Engineer: The target is a DUF3224 domain-containing protein from Actinomycetes, possibly just one domain of it. The site lies mostly on strands, with some loops, and the binder is a nanobody.

Target sequence: MRAESTFAVTAFEPIDYTSPITTGSPVGFAFMDKQFDGALIGRARTQFTSAFDPQTGVGTYVAMESFEGTLDGRRGAFNLAHSATTTGSDRLHPLVVIVPGSGTEELAGLTGTGQIAVHSDGTHRLSLDYELAAPTS

Starting nanobody: QVQLVESGGGLVQAGGSLRLSCAASGSLSSFLFTGWYRQAPGKQRDFLAVIFINGVTEYADSVKGRFTISRDNAKNTAYLQMNSLKVEDTAVYYCAAVDMSTLGLEYWGQGTQVTVSS

Backbone model:
């Protein structure tokens, strides 16, 4: 099954953290809040880590995100892991995956992969290709 | 649709000051950072300054102590105050912003010319 949603970041909370290991690109942490609309309707809380150099525009992020609301009318929650690398104007090595076993309520057994895109109009989109499979007892 | 528009460029004598503005069509709080860059003819684009969403700033060594980045979230505008200008500061100045939710989607303005005369 395929789900198309838009989202907006509604809060961004950087965490004051300094890695004990110095590299060429310092590691940062932040929390985000997101609001989803479309096939997903609800909110998300995101743990976001990155190493990003504003001088070159190069970096990588990794996020673990918990969603709560409805997916195609089914109520529940699940976790989404996602990451990407940029060299300035691109989105390389993307990962978007529903964490297996994380679905609750009507979303129990949810699995899948996805894609995140930002269109030229500034719209943030999440596409999920997902399955709902109930485990046998 | 997100757009960034620079203004405040022009002709200035060496030793003078100029303030550049970067007006955003969307909220600045939706970006990880807003930054200023410049490009002189025949050269690569250089980083100058950045202000992160939490207010932390960073500067290139070449402009430290002379340039100050700031923002006004109510006006969705970032600023670059440039003091003690030199002929070497002559360039097209660009503002840019990076998307918070996906990191690496960049928005760029069209640029504003700064010319420093001796």
């Amino acid at each position: 099954m395929r789900a198309e949603s838009t989202f907006a970041v509604t809060a961004f909370e950087p965490i004051d953290y300094t890695s004990p290991i110095t590299t060429g690109s310092p590691v940062g942490f932040a929390f985000m809040d997101k609001q989803f609309d479309g096939a997903l309707i609800g909110r998300a809380r995101t743990q976001f880590t990155s190493a990003f150099d504003p001088q070159t525009g190069v970096g990588t992020y990794v996020a673990m995100e918990s969603f709560e609301g409805t997916l195609d009318g089914r109520r529940g929650a699940f976790n989404l892991a996602h990451s990407a690398t940029t060299t300035g104007s691109d989105r390389l090595h993307p990962l978007v995956v529903i964490v297996p076993g994380s679905g609750t309520e009507e979303l129990a057994g949810l699995t899948g992969t996805g894609q995140i895109a930002v269109h030229s109009d500034g719209t943030h989109r999440l596409s999920l290709d997902y399955e709902l499979a109930a485990p046998t007892s | 649709q997100v757009q960034l528009v620079e203004s405040g460029g022009g002709l200035v004598q060496a030793g003078g000051s100029l303030r550049l503005s970067c007006a955003a069509s969307g909220s600045l709080s939706s970006f990880l950072f807003t930054g200023w860059y410049r490009q002189a003819p025949g050269k690569q684009r250089d980083f100058l300054a950045v202000i992160f969403i939490n207010g932390v700033t960073e500067y290139a060594d070449s402009v430290k102590g002379r340039f100050t980045i700031s923002r006004d979230n109510a006006k969705n505008t970032a600023y670059l105050q440039m003091n003690s200008l030199k002929v070497e500061d002559t360039a097209v100045y660009y503002c840019a912003a990076v998307d918070m939710s996906t990191l690496g989607l960049e928005y760029w303005g069209q640029g504003t010319q700064v010319t420093v005369s001796s």

Analyst: The structures and binding outcomes here are all computed, and none has been measured. Numbering runs sequentially along each chain, without an antibody scheme. The starting nanobody has no reliably predicted placement on the target.

Engineer: If p.Phe33Met in CDR1 is the only difference from the start, does binding stay the same?

Analyst: No, it is predicted to increase. The binder now has a defined placement, with Met33 against target Phe52. A flexible hydrophobic chain may fit beside that ring better than a rigid phenylalanine. This becomes the working design.

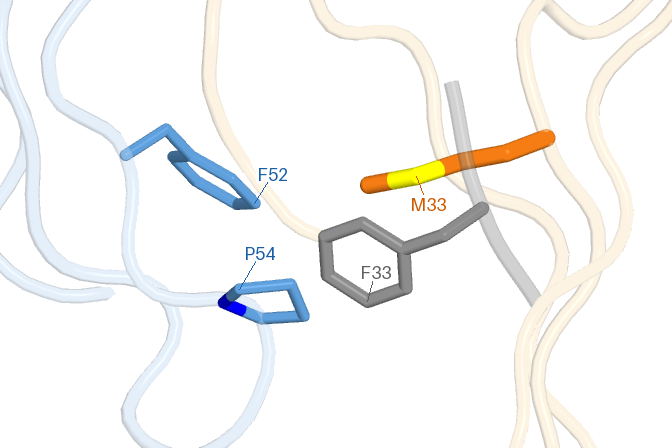
The mutation p.Phe33Met, with the old side chain gray, the new one orange, and target Phe52 and Pro54 blue. These views use one predicted model apiece and draw its polar contacts as dashes; only those that persist from model to model count as bonds in the text.

Engineer: How do p.Asp99Pro and p.Glu106Asp in CDR3 alter the interaction?

Analyst: The modelled interaction is enhanced, and both carry forward. Binder position 99 trades a hydrogen bond to target His124 for packing against Val118. Asp106 forms a salt bridge with target Arg91, whereas glutamate has no lasting partner. The binder also shifts: its Val2 meets target Ser120 and Asp121, its Met100 reaches target Val9, and its Thr102 loses a backbone hydrogen bond to Arg91. Neither mutation can take sole credit.

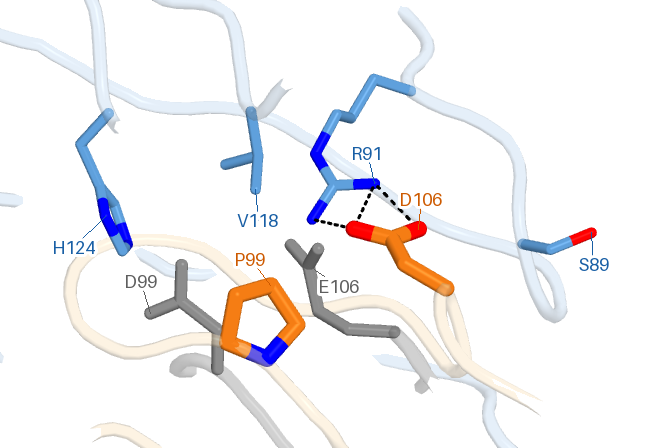
The mutations p.Asp99Pro and p.Glu106Asp, with target Arg91, Val118 and His124.

Engineer: Would p.Tyr107Ala in CDR3 tighten or loosen the grip?

Analyst: Loosen it greatly, by prediction, so Tyr107 stays. Tyrosine lies against target Val118 and hydrogen-bonds to the backbone of target His119. Alanine has neither ring nor hydroxyl, which may be why no convincing complex emerges.

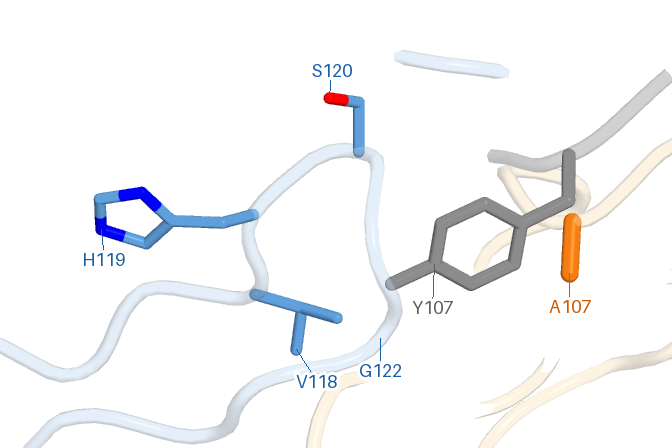
The mutation p.Tyr107Ala, with target Val118 and His119.

Engineer: With p.Val50Thr in CDR2 and p.Gly104Tyr in CDR3, does the binder hold on any differently?

Analyst: Yes, its predicted hold is far weaker, and both are dropped. Binder Val50 rests on target Pro54, while Gly104 grazes target Thr86, Gly88 and Arg91. Threonine adds polarity at a nonpolar contact and tyrosine could crowd the loop, but the variant's placement is too uncertain to tell.

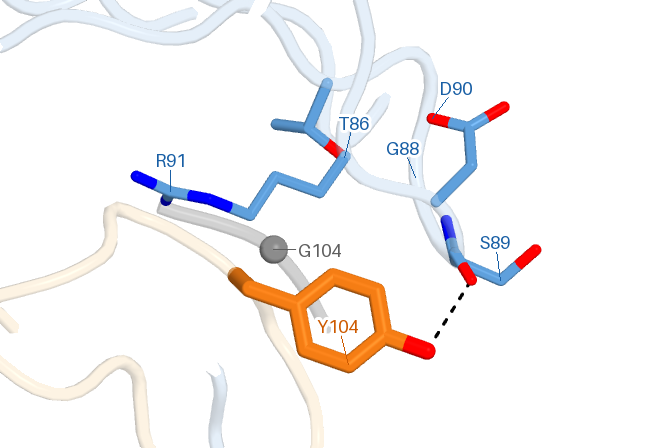
The mutation p.Gly104Tyr, with target Thr86, Gly88 and Arg91.

Engineer: If only p.Asn54Ala in CDR2 and p.Leu103Met in CDR3 differ from the working design, is binding unchanged?

Analyst: No, predicted binding falls sharply, so neither stays. Binder Asn54 touches target Pro14, and Leu103 nestles among target Ser50, Phe52, Gly59, Thr60 and Tyr61. The variant has no dependable fit, perhaps from trimming one contact, reshaping the other, or both.

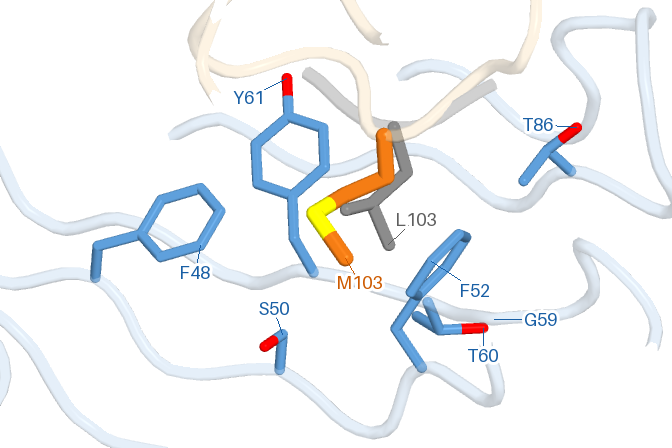
The mutation p.Leu103Met, with target Ser50, Phe52 and Tyr61.

Engineer: What do p.Leu32Tyr and p.Met33Trp in CDR1 do to the interaction?

Analyst: It is greatly diminished in the prediction, and both are discarded. Binder Leu32 and Met33 lean on target Phe12 and Phe52, respectively. Bulky rings may not fit there, though no trustworthy complex is available to show a clash.

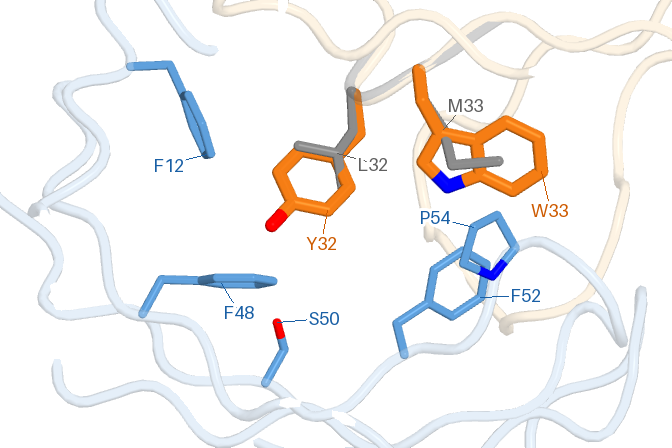
The p.Leu32Tyr and p.Met33Trp variant laid onto the earlier pose, with target Phe12 and Phe52.

Engineer: Would p.Val50Leu with p.Leu103Gly tighten or loosen the grip?

Analyst: The computed grip is much looser, so the working design stands. Leucine enlarges the side chain facing target Pro54, while glycine removes the one against target Phe52 and Tyr61 and makes CDR3 more flexible. Either could explain why the binder finds no clear placement.

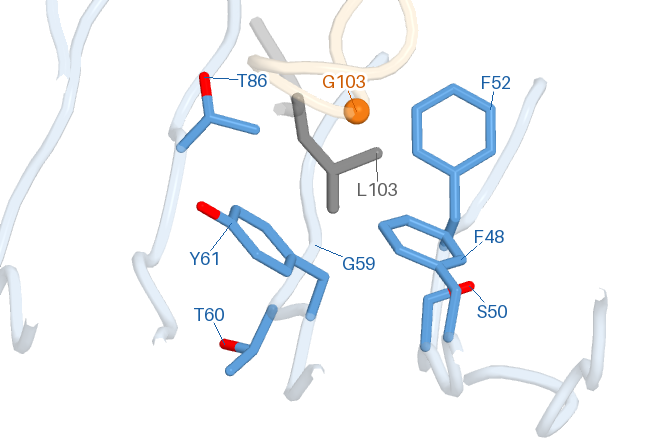
The mutation p.Leu103Gly, with target Phe52, Thr60 and Tyr61.

Engineer: If we swap in p.Leu103Glu and p.Asp106Glu, does the hold change?

Analyst: Yes, it is expected to weaken severely, and neither is kept. The first puts a charge into leucine's largely nonpolar surroundings, and the second lengthens the side chain paired with target Arg91. Burying a charge is a plausible cost, but the complex is uncertain and the effects are not separated.

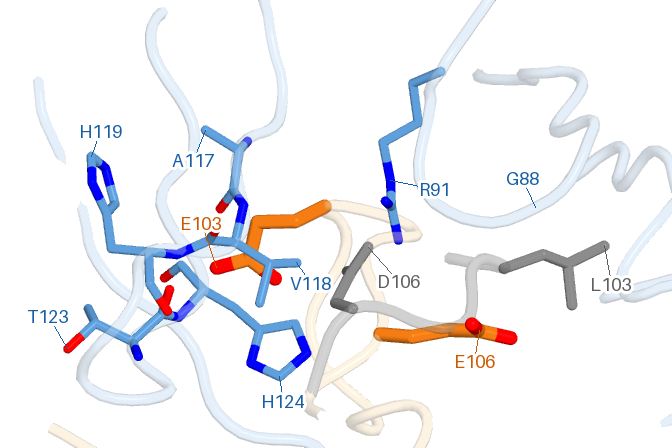
The p.Leu103Glu and p.Asp106Glu variant laid onto the earlier pose, with target Arg91, Val118 and His124.

Engineer: With p.Ser101Asp in CDR3 as the only change, does binding remain the same?

Analyst: No, predicted binding increases, and Asp101 joins the working design. It keeps serine's contact with target Phe7 and adds packing and a salt bridge with target Lys34. That attraction seems to outweigh having the like charge of target Glu65 nearby.

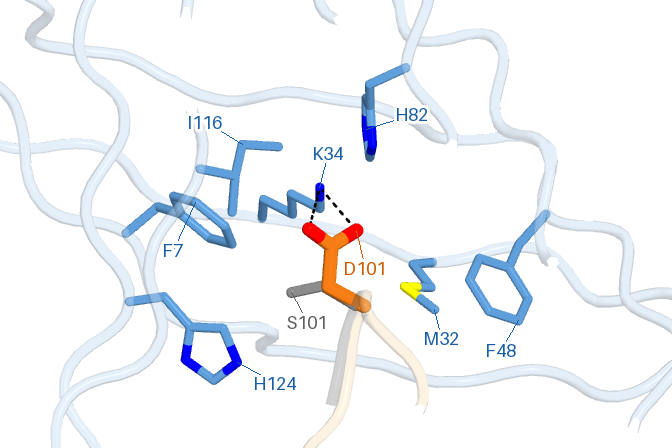
The mutation p.Ser101Asp, with target Phe7, Met32 and Lys34.

Engineer: How do p.Ile53Tyr in CDR2 and p.Tyr107Leu alter the interaction?

Analyst: The modelled interaction is much diminished, so both are set aside. Binder Ile53 sits against target Phe12, where tyrosine may be too large. Leucine at 107 cannot supply the side-chain hydrogen bond to the backbone of target His119. Without a credible placement, both explanations remain tentative.

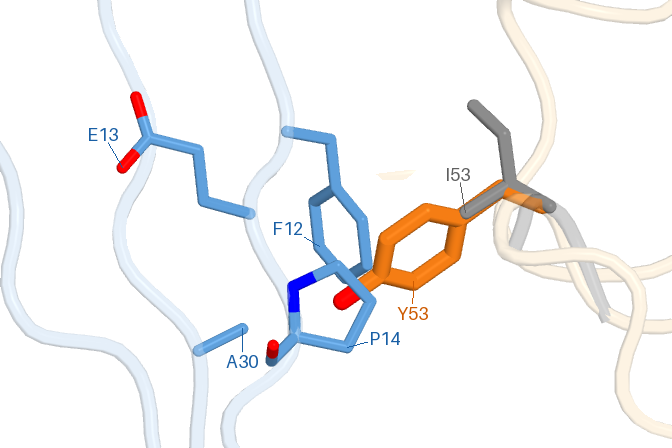
The mutation p.Ile53Tyr laid onto the earlier pose, with target Phe12 and Pro14.

Engineer: Do p.Leu32Glu and p.Leu103Val tighten or loosen the grip?

Analyst: They tighten it in the prediction, and both are kept. Glu32 still touches target Phe12, presumably through its carbon stem. Val103 retains target Phe52, Thr60 and Tyr61, exchanges Gly59 for Thr86, and keeps its backbone hydrogen bond to Arg91. Binder Asp101 gains target Met32, while binder Thr102 leaves Tyr61. These small exchanges do not clearly explain the gain.

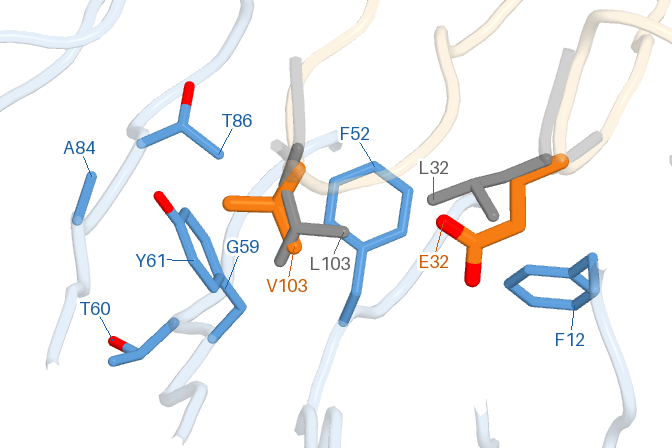
The mutations p.Leu103Val and p.Leu32Glu, with target Phe12, Phe52, Tyr61 and Thr86.

Engineer: With p.Met33Leu and p.Asp101Ile, does the binder hold on differently?

Analyst: Yes, its computed hold is far poorer, and neither carries forward. Isoleucine cannot form the salt bridge to target Lys34, and branched leucine may suit target Phe52 less than methionine does. The variant has no settled position, and either mutation could be responsible.

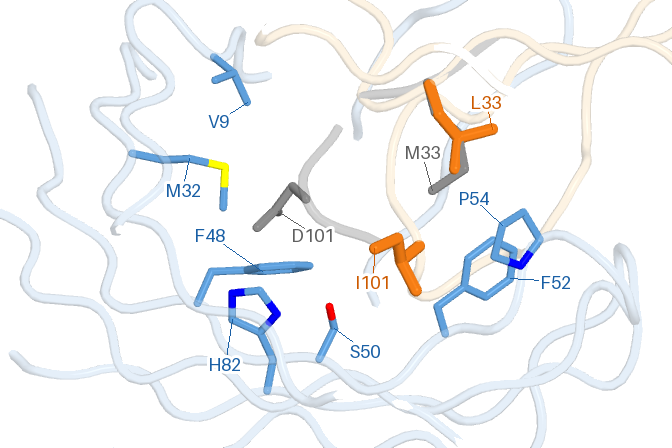
The p.Asp101Ile and p.Met33Leu variant laid onto the earlier pose, with target Met32, Phe48 and Phe52.

Engineer: If p.Phe52Tyr in the binder's CDR2 is the sole difference, does binding stay the same?

Analyst: Yes, predicted binding is about the same, so phenylalanine stays. Either ring only brushes target Pro54, apparently leaving the hydroxyl little to do. Binder Val2 picks up a contact with target Asp121, without evident benefit.

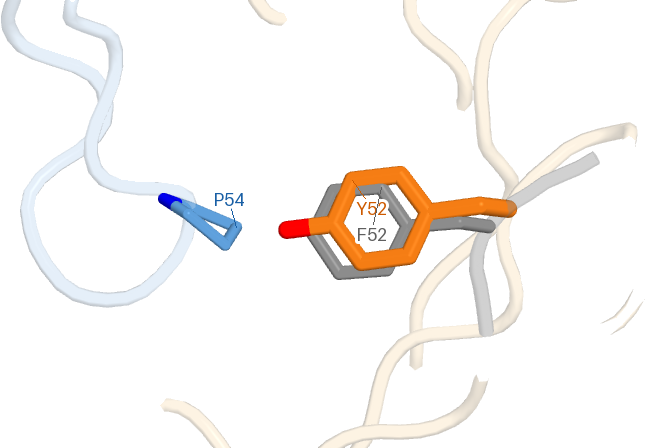
The mutation p.Phe52Tyr, with target Pro54.

Engineer: What happens to the interaction with p.Thr102Ala and p.Gly104Ser in CDR3?

Analyst: It is predicted to diminish greatly, and both are rejected. Thr102 touches and hydrogen-bonds to target Arg91, whereas alanine meets target Val118. Ser104 replaces glycine's glancing contacts with packing against target Ser89. Binder Asp101 gains backbone hydrogen bonds to target Tyr61 and Arg91 but stops packing against Lys34. Binder Val103 and Gln1 lose their hydrogen bonds to target Arg91 and Ser120, respectively. The new contacts apparently do not repay the losses.

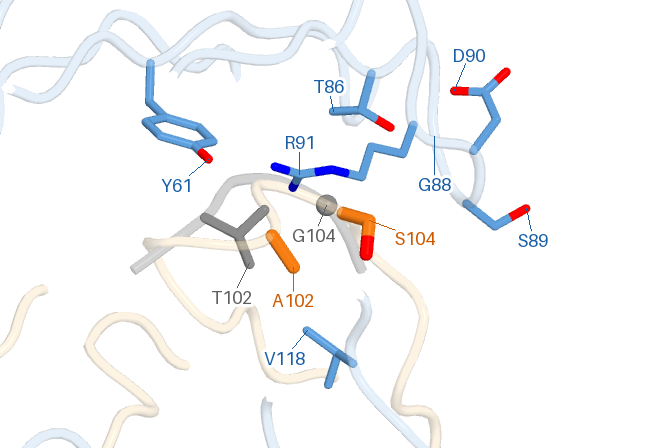
The mutations p.Thr102Ala and p.Gly104Ser, with target Ser89, Arg91 and Val118.

Engineer: Would p.Met100Leu and p.Leu105Trp in CDR3 tighten or loosen the grip?

Analyst: Tighten it, as modelled, and both enter the working design. Leu100 keeps methionine's packing against target Val9 and Phe12, though a backbone hydrogen bond to His124 goes. Binder position 105 gives up a backbone pairing with target Gly88, and the tryptophan lies against target Pro54 and hydrogen-bonds to its backbone. Binder Thr102 stops packing against Arg91. Tryptophan's broad ring and NH donor may suit the proline's loop, but this trial does not isolate it.

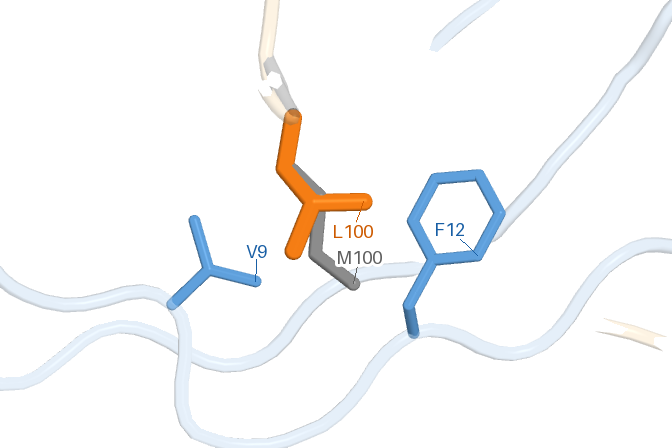
The mutation p.Met100Leu, with target Val9 and Phe12.

Engineer: If we swap in p.Pro99Thr, is the hold any different?

Analyst: Yes, the predicted hold is much weaker, so proline stays. Threonine contacts target Val9 and Met32 instead of Val118, and the binder shifts. Its Leu100 and Asp101 reach target Phe48, but its Gln1 and Val2 lose their bonds to target Ser120. Proline's rigidity may keep CDR3 in a favorable shape.

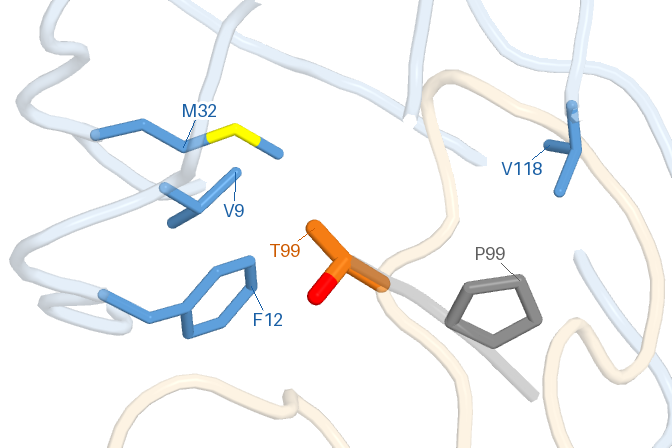
The mutation p.Pro99Thr, with target Val9, Met32 and Val118.

Engineer: If p.Thr34Val in CDR1 accompanies p.Phe52Tyr, does binding remain the same?

Analyst: Yes, roughly the same by prediction, and neither is adopted. Neither side chain at binder position 34 steadily engages the target, and Tyr52 again only skims target Pro54. Binder Met33 loses contact with that proline at no apparent cost.

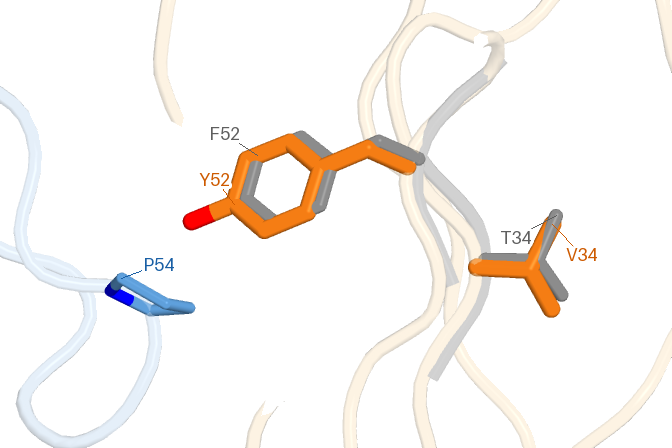
The mutations p.Phe52Tyr and p.Thr34Val, with target Pro54.

Engineer: Which design comes out best overall?

Analyst: The one carrying p.Leu32Glu, p.Phe33Met, p.Asp99Pro, p.Met100Leu, p.Ser101Asp, p.Leu103Val, p.Leu105Trp and p.Glu106Asp. It is predicted to bind far better than the start, with a confidently modelled interface.

Final nanobody: QVQLVESGGGLVQAGGSLRLSCAASGSLSSFEMTGWYRQAPGKQRDFLAVIFINGVTEYADSVKGRFTISRDNAKNTAYLQMNSLKVEDTAVYYCAAVPLDTVGWDYWGQGTQVTVSS

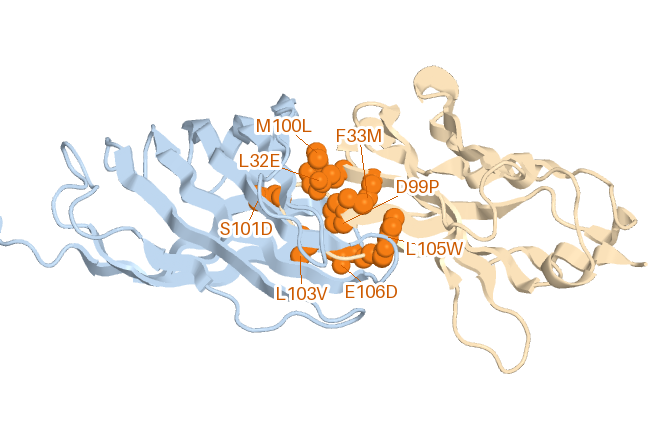
The whole final complex, with the target pale blue, the binder pale orange, and side chains that differ from the start as orange spheres.

Engineer: What does this target want from a binder?

Analyst: The predictions favor an interface led by CDR3, with closely fitted nonpolar side chains: rigid Pro99 against target Val118, Leu100 against target Val9 and Phe12, compact Val103 against target Phe52 and Tyr61, and broad Trp105 against target Pro54. Flexible Met33 supports them at target Phe52, while binder Val50, Ile53 and Asn54 cover target Pro54, Phe12 and Pro14.

They also favor specific polar partners: acidic Asp101 and Asp106 for target Lys34 and Arg91, Thr102 hydrogen-bonding to that arginine, Tyr107 reaching the backbone of target His119, and the binder's N-terminus meeting target Ser120.

They disfavor alanine at binder position 107 and threonine at 99. More tentatively, since the evidence comes from paired mutations, they discourage methionine, glycine or glutamate at 103, enlarging Gly104, and replacing Met33, Asp101 or Thr102. The conservative mutations at binder positions 34 and 52 make little predicted difference.